The target is a polyketide cyclase/dehydrase from Mycobacteriales.

Target sequence: MPSVTYTTTASPAKVWSILSNGWLYSSWVVGASRIRSVDETWPQAGSRIHHSVGTWPLLLDDITVSRESSAGSLILTAHASPVGKARIELTIEKHEHGAQVTMAEHAESLWMRWIPDSAQHVAMAPRLRECLRRLTLLAENGAH

Starting binder sequence: DKDLEGYLLYVVFAKFAEYGYDPDDDEQAKYIRKQHKIFLKDYKENGLTFDEFVYKVEEFLRNQ

Predicted starting complex, target first:
Amino acid sequence: MPSVTYTTTASPAKVWSILSNGWLYSSWVVGASRIRSVDETWPQAGSRIHHSVGTWPLLLDDITVSRESSAGSLILTAHASPVGKARIELTIEKHEHGAQVTMAEHAESLWMRWIPDSAQHVAMAPRLRECLRRLTLLAENGAH
Amino acid sequence: DKDLEGYLLYVVFAKFAEYGYDPDDDEQAKYIRKQHKIFLKDYKENGLTFDEFVYKVEEFLRNQ
């Protein structure tokens, strides 16, 4: 399962406050755009974010679903082109003066079976790193 | 070697999907893997760069 880890000076609670605000989803998730609605219960299990993916004029409507949400852990189902449907796992741990955040992606498309795990990591890690870069910057600079 | 060939296979699948193929369809997946073997042979025999490999895959797809 491809995964990346970032450290941040932001507290675990600040990082969680970004994840739990579904209206910020497109600000840190690469490829997501135009938040159309967020369930009031986000990020509780079963809650949804309705958003768009792509770039104008090639925008498609999509849904991200929270599968599990607990202390420092969020598991989502989302779509991530070209890999398709994916399970995304975020974990937050206290680390030194701030937090350590891990983001992992498990692509569920059948054709990924032909791709060795190391090659999947090389292919997907850049997007995960950019997501974490944006997320940690939001937590450091935007949340109060 | 094995990691590189795996990544090139990922690129071929991703490019075919971008051009409208359904790689989760068994018959189309077989076709895509067959084409990848041809692209990979050319890559190895002619010492192509990664960018040249991608260009040739895209040229093939544009000429379909």

All structures and outcomes here are computed predictions, and none has been tested by experiment.

Trial 1 makes the mutation A17M in the binder's first helix, where alanine has no lasting contact with the target. What does a longer side chain do here?

Result: Predicted binding is improved, and this becomes the working design. M17 reaches target W111, and binder F13 gains a contact with target I115. The flexible, nonpolar methionine probably covers surface that alanine is too short to reach.

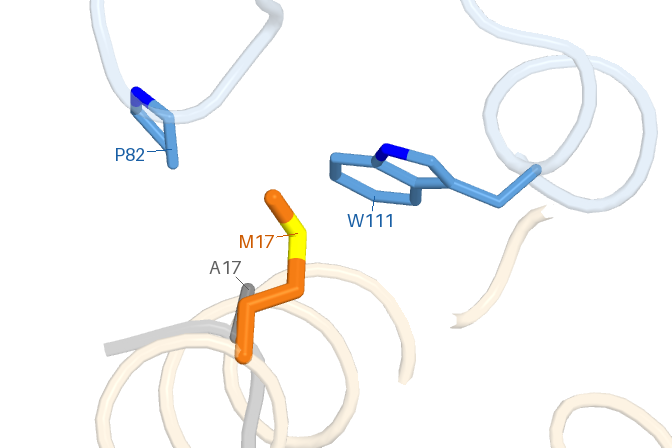
A17M beside target P82 and W111, with the old side chain gray, the new one orange and target residues blue. Here and below, any dashes link polar atoms that lie close in one sampled model; some don't hold up in repeat predictions, and the text doesn't count them.

Binder F13, also in the first helix, lies against target W111, W114 and I115. Can leucine do the same job, as F13L in trial 2?

Result: Computed binding goes down sharply, so F13 stays. The variant cannot be placed reliably on the target, which suggests that the broad aromatic ring helps seat the binder against the two tryptophans.

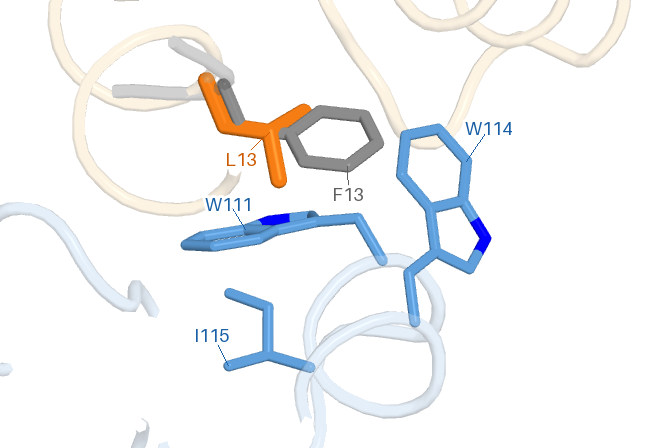
F13L with target W111, W114 and I115.

Trial 3 combines D1S/A14V/K34E. Binder A14 touches target P82, while D1 and K34 make no consistent contact. How does the combination fare?

Result: It is predicted to bind more tightly, and all three mutations are carried forward. V14 still meets P82, and S1 and E34 stay off the interface. Binder Y10, F13 and D24 lose their packing against target V83, W114 and L110, respectively. Valine may fit the proline more snugly, but no single mutation can take the credit.

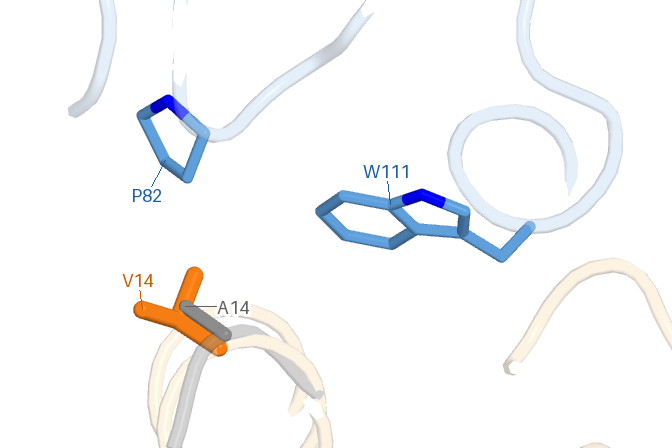
A14V near target P82 and W111.

Binder F60, in the third helix, does not engage the target. What follows from enlarging its ring with F60W in trial 4?

Result: Predicted binding is unchanged, and the working design keeps F60. Tryptophan finds no target contact either, which probably explains the indifference.

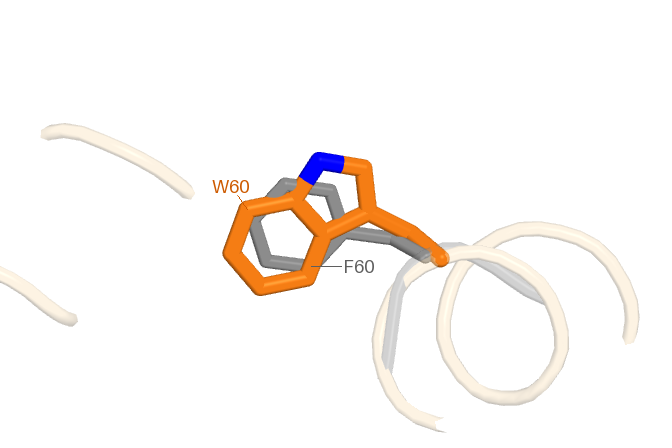
F60W, with no target residue close enough to be drawn.

Trial 5 is F13M/D24K/R33M. Binder F13 touches target W111 and I115, D24 hydrogen-bonds from a loop to the backbone of target L110, and R33 in the second helix rests on target W114. What happens when all three change?

Result: Predicted binding is greatly reduced, and the set is dropped. No dependable bound arrangement emerges. Losing the F13 ring is a plausible cause, given trial 2, but the effects cannot be separated.

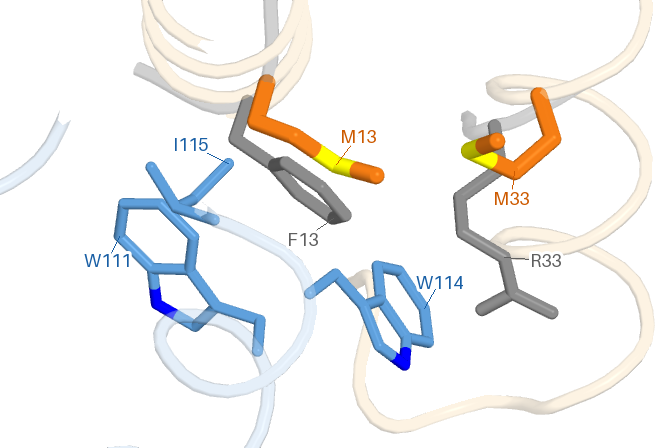
F13M and R33M with target W111, W114 and I115.

Binder L9, in the first helix, sits against target W114 and I115. How does a charged side chain, L9E, do in trial 6?

Result: The variant is predicted to bind more weakly, so L9 remains. E9 keeps I115 but loses W114, although the three packing contacts lost in trial 3 return. A carboxylate likely pays a price for shedding water beside these nonpolar side chains.

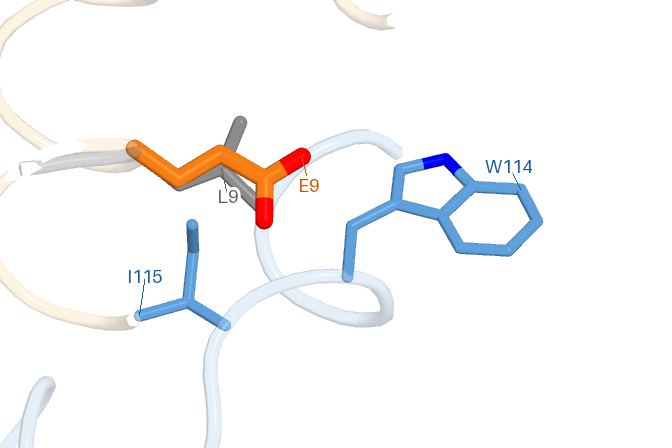
L9E beside target W114 and I115.

Trial 7, V14T, swaps a methyl for a hydroxyl where the binder touches target P82. Does the added polarity matter?

Result: The mutation is predicted to be tolerated, but it is not adopted. T14 keeps the P82 contact, so the small branched shape common to both residues may count for more than strict hydrophobicity.

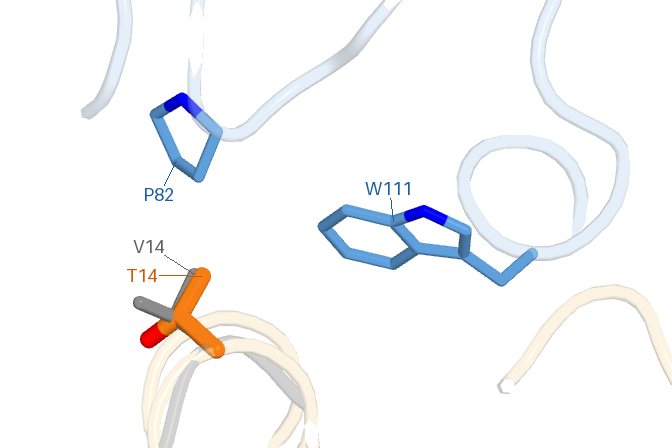
V14T near target P82 and W111.

Binder D3, early in the first helix, hydrogen-bonds to target S118. What comes of removing its charge with D3T in trial 8?

Result: Computed binding goes up, and T3 joins the working design. It keeps the hydrogen bond and also packs against S118, while binder Y10 regains target V83 and binder F13 regains target W114. Threonine probably suits this spot by offering both a hydroxyl for bonding and a methyl for packing.

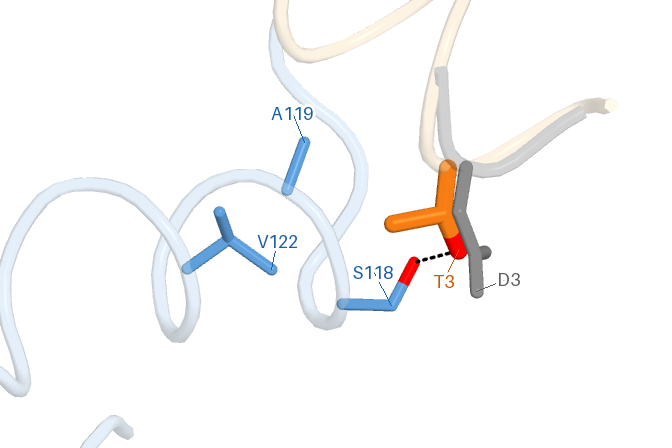
D3T with target S118, A119 and V122.

Next door, binder K2 leans on target P116. What does an aromatic ring do there, as K2Y in trial 9?

Result: Computed binding holds level, and K2 is retained. Tyrosine touches the same proline, apparently offering no more than the hydrocarbon stretch of lysine already does.

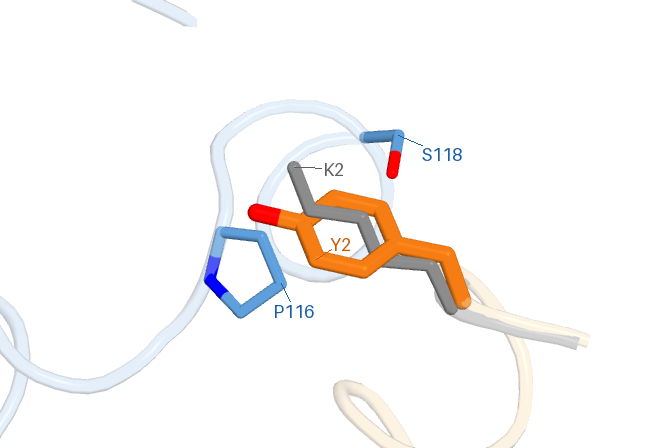
K2Y beside target P116 and S118.

Trial 10, G47K, alters a binder loop residue that has no regular target contact. Does giving it a charged side chain make a difference?

Result: Predicted binding is unchanged, so G47 stays. The lysine also makes no contact and presumably faces solvent.

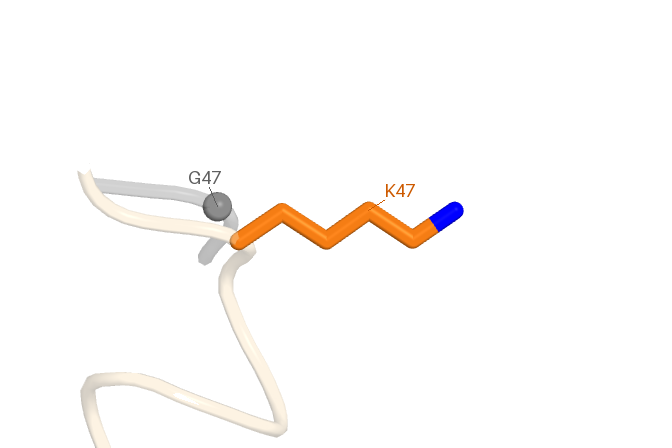
G47K, with no target residue near enough to show.

Trial 11 returns to binder L9 and its target partners, W114 and I115. How does a larger nonpolar residue, L9F, compare?

Result: The mutation is predicted to be damaging and is set aside. F9 touches both partners, but binder F13 loses target W114, and binder D24 loses its hydrogen bond to the target W111 backbone. The ring may crowd its neighbors. Taken with L9E, this suggests that both size and nonpolar character matter here.

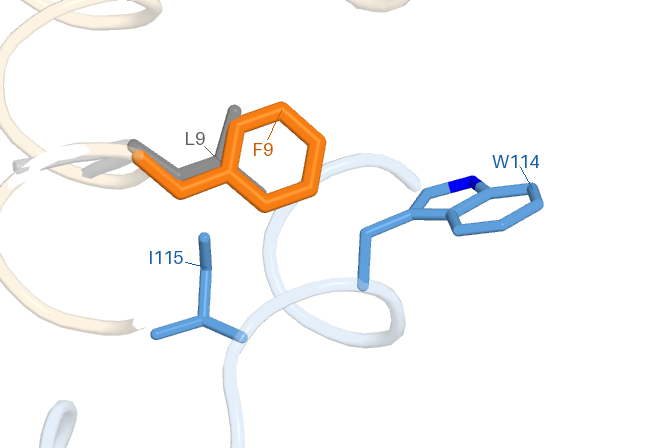
L9F with target W114 and I115.

Trial 12 makes L9F/F13R/R33V. All three original binder residues touch target W114, with L9 and F13 also meeting I115, and F13 reaching W111. What is the combined effect?

Result: The variant is predicted to bind far more weakly, and the working design stands. Its position on the target is too uncertain to assign contacts. L9F is already unfavorable alone, and a charge in place of the F13 ring may add to the cost, though the share due to R33V is unknown.

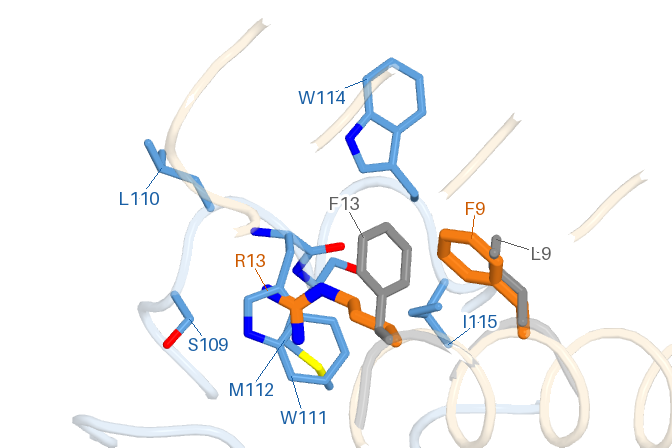
F13R and L9F, laid onto the earlier design's pose, with target S109, L110, W111, M112, W114 and I115.

Binder Y10, in the first helix, nestles among target V83, W111, M112, I115 and A123. What happens without its hydroxyl, as Y10F in trial 13?

Result: Computed binding stays about the same, and Y10 is kept. F10 touches all the same residues, although binder M17 slips off target P82, a contact it has in the working design. The ring appears to do the work in this nonpolar patch.

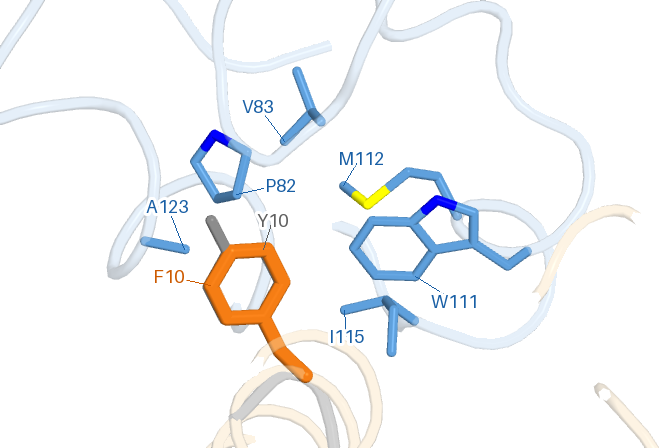
Y10F among target P82, V83, W111, M112, I115 and A123.

Binder P23, in the loop after the first helix, rests against target W111. How does a broad indole ring, P23W, fare in trial 14?

Result: Predicted binding is strongly reduced, so proline stays. W23 still touches W111, but binder M17 loses its contact with that residue and binder D24 loses its bond to the W111 backbone. Compact, rigid proline probably shapes the loop in a way that bulky tryptophan cannot.

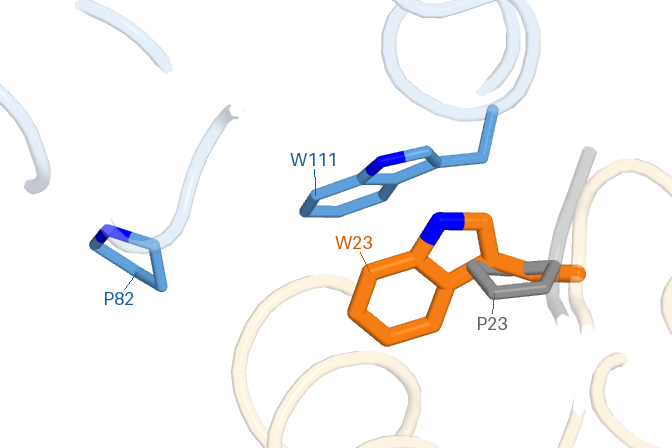
P23W near target P82 and W111.

Trial 15 repeats F13L, now with the mutations of trials 3 and 8 in place. Binder F13 again touches target W111, W114 and I115. Does the new background change the answer?

Result: Computed binding goes down, though less steeply than before, and F13 is retained. L13 contacts both tryptophans but misses I115, and binder M17 loses target P82. Leucine seems too small to span the patch, while the intervening mutations may cushion the loss.

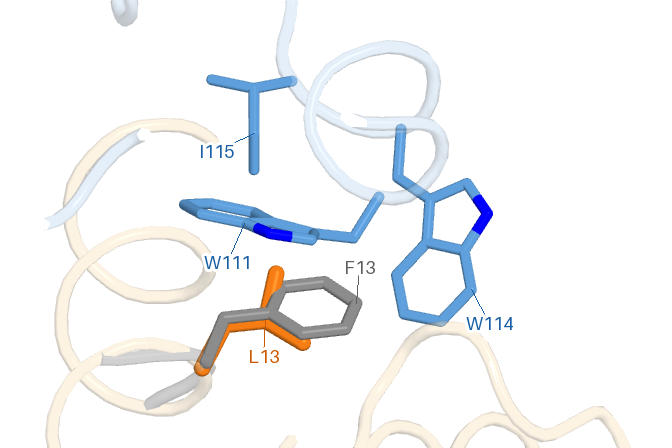
F13L in this background, with target W111, W114 and I115.

Binder A29, in the second helix, has no persistent target contact. What does extending it with A29Y do in trial 16?

Result: The mutation is predicted to be severely damaging and is not kept. Y29 packs against target W114 and hydrogen-bonds to it, but binder F13 and R33 both lose that tryptophan. The new ring likely displaces packing that is worth more than what it adds.

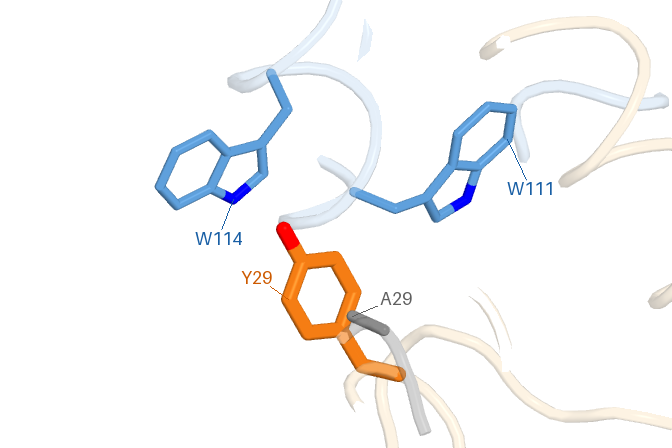
A29Y beside target W111 and W114.

One helical turn along, binder R33 lies against target W114. What if the tyrosine goes here, as R33Y in trial 17?

Result: Predicted binding is unchanged, and R33 remains. Y33 keeps the W114 contact, and binder A29 now touches that residue too. Either a long arginine or an aromatic ring seems able to cover this side of the tryptophan.

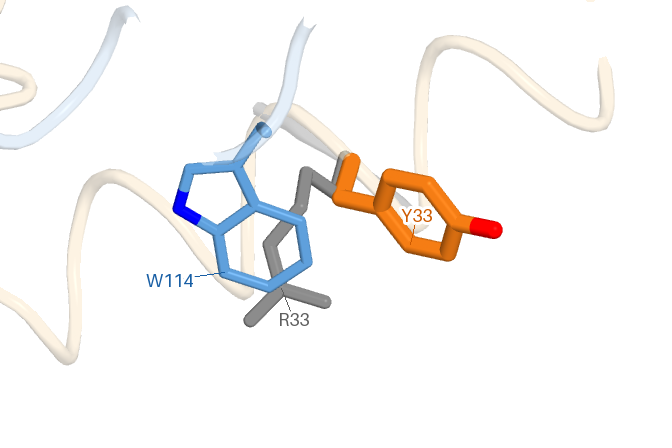
R33Y with target W114.

Trial 18 is T3V/V14Y/P23M. Binder T3 touches and hydrogen-bonds to target S118, V14 meets target P82, and P23 meets target W111. How do these replacements fare together?

Result: Computed binding goes down by a wide margin, and none is adopted. Each new residue touches its predecessor's partner, but V3 cannot make the side-chain bond to S118, and binder D24 loses its bond to the W111 backbone. The missing hydroxyl, extra bulk at 14 and a looser loop could each contribute.

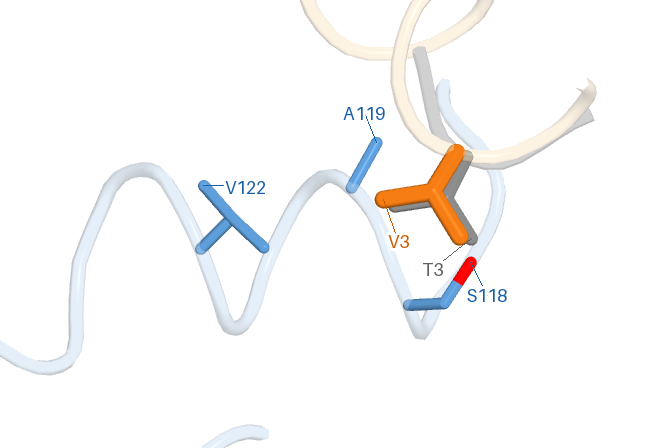
T3V with target S118, A119 and V122.

Trial 19 revisits binder A29, which still has no firm target contact in the working design. What does a modest enlargement, A29V, bring?

Result: It is predicted to be tolerated, with no gain, so A29 stays. V29 only grazes target W114, probably being small enough to avoid the crowding inferred for tyrosine. Binder M17 loses target P82, and binder D24 loses its backbone bonds to target L110 and W111. The contacts do not explain why these losses cost so little.

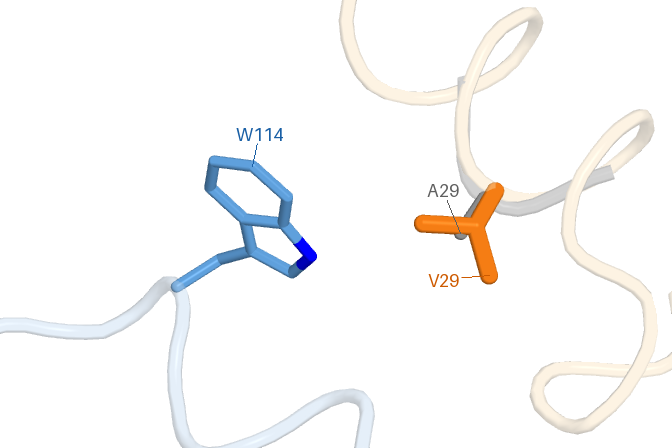
A29V near target W114.

The best design overall is the working design from trial 8. It carries D1S/D3T/A14V/A17M/K34E, has a confidently modelled interface, and is predicted to bind far more tightly than the start.

Final binder sequence: SKTLEGYLLYVVFVKFMEYGYDPDDDEQAKYIREQHKIFLKDYKENGLTFDEFVYKVEEFLRNQ

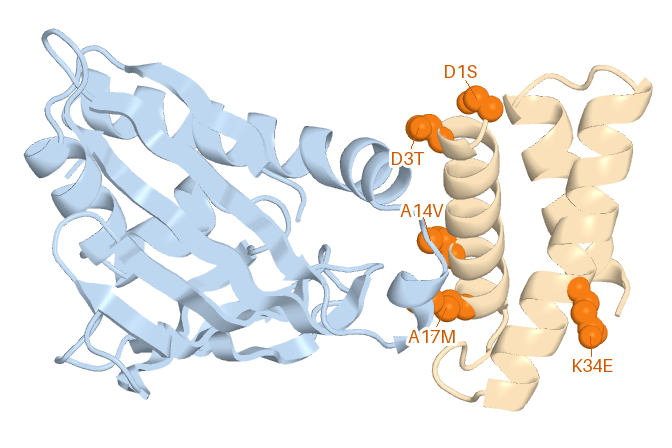
The whole final complex, with the target pale blue, the binder pale orange and side chains that differ from the start as orange spheres.

The predictions favor a binder whose first helix lays closely fitted nonpolar side chains over target W111, W114 and I115. That means leucine at binder position 9, an aromatic ring at 10, phenylalanine at 13 and methionine at 17, with a small branched residue at 14 against target P82. Threonine at 3 is favored for bonding and packing with target S118, while lysine or tyrosine at 2 serves against target P116. Binder Y7 touches target V122 and A123, though no alternative is tested.

Beyond that helix, the predictions favor proline at binder position 23 against target W111, a small residue at 29, and arginine or tyrosine at 33 against target W114. Binder D24 bonds to the target backbone, although those bonds do not appear essential. The changes to avoid, by these predictions, are negative charge or extra bulk at 9, loss of the ring at 13, and large aromatic residues at 23 or 29.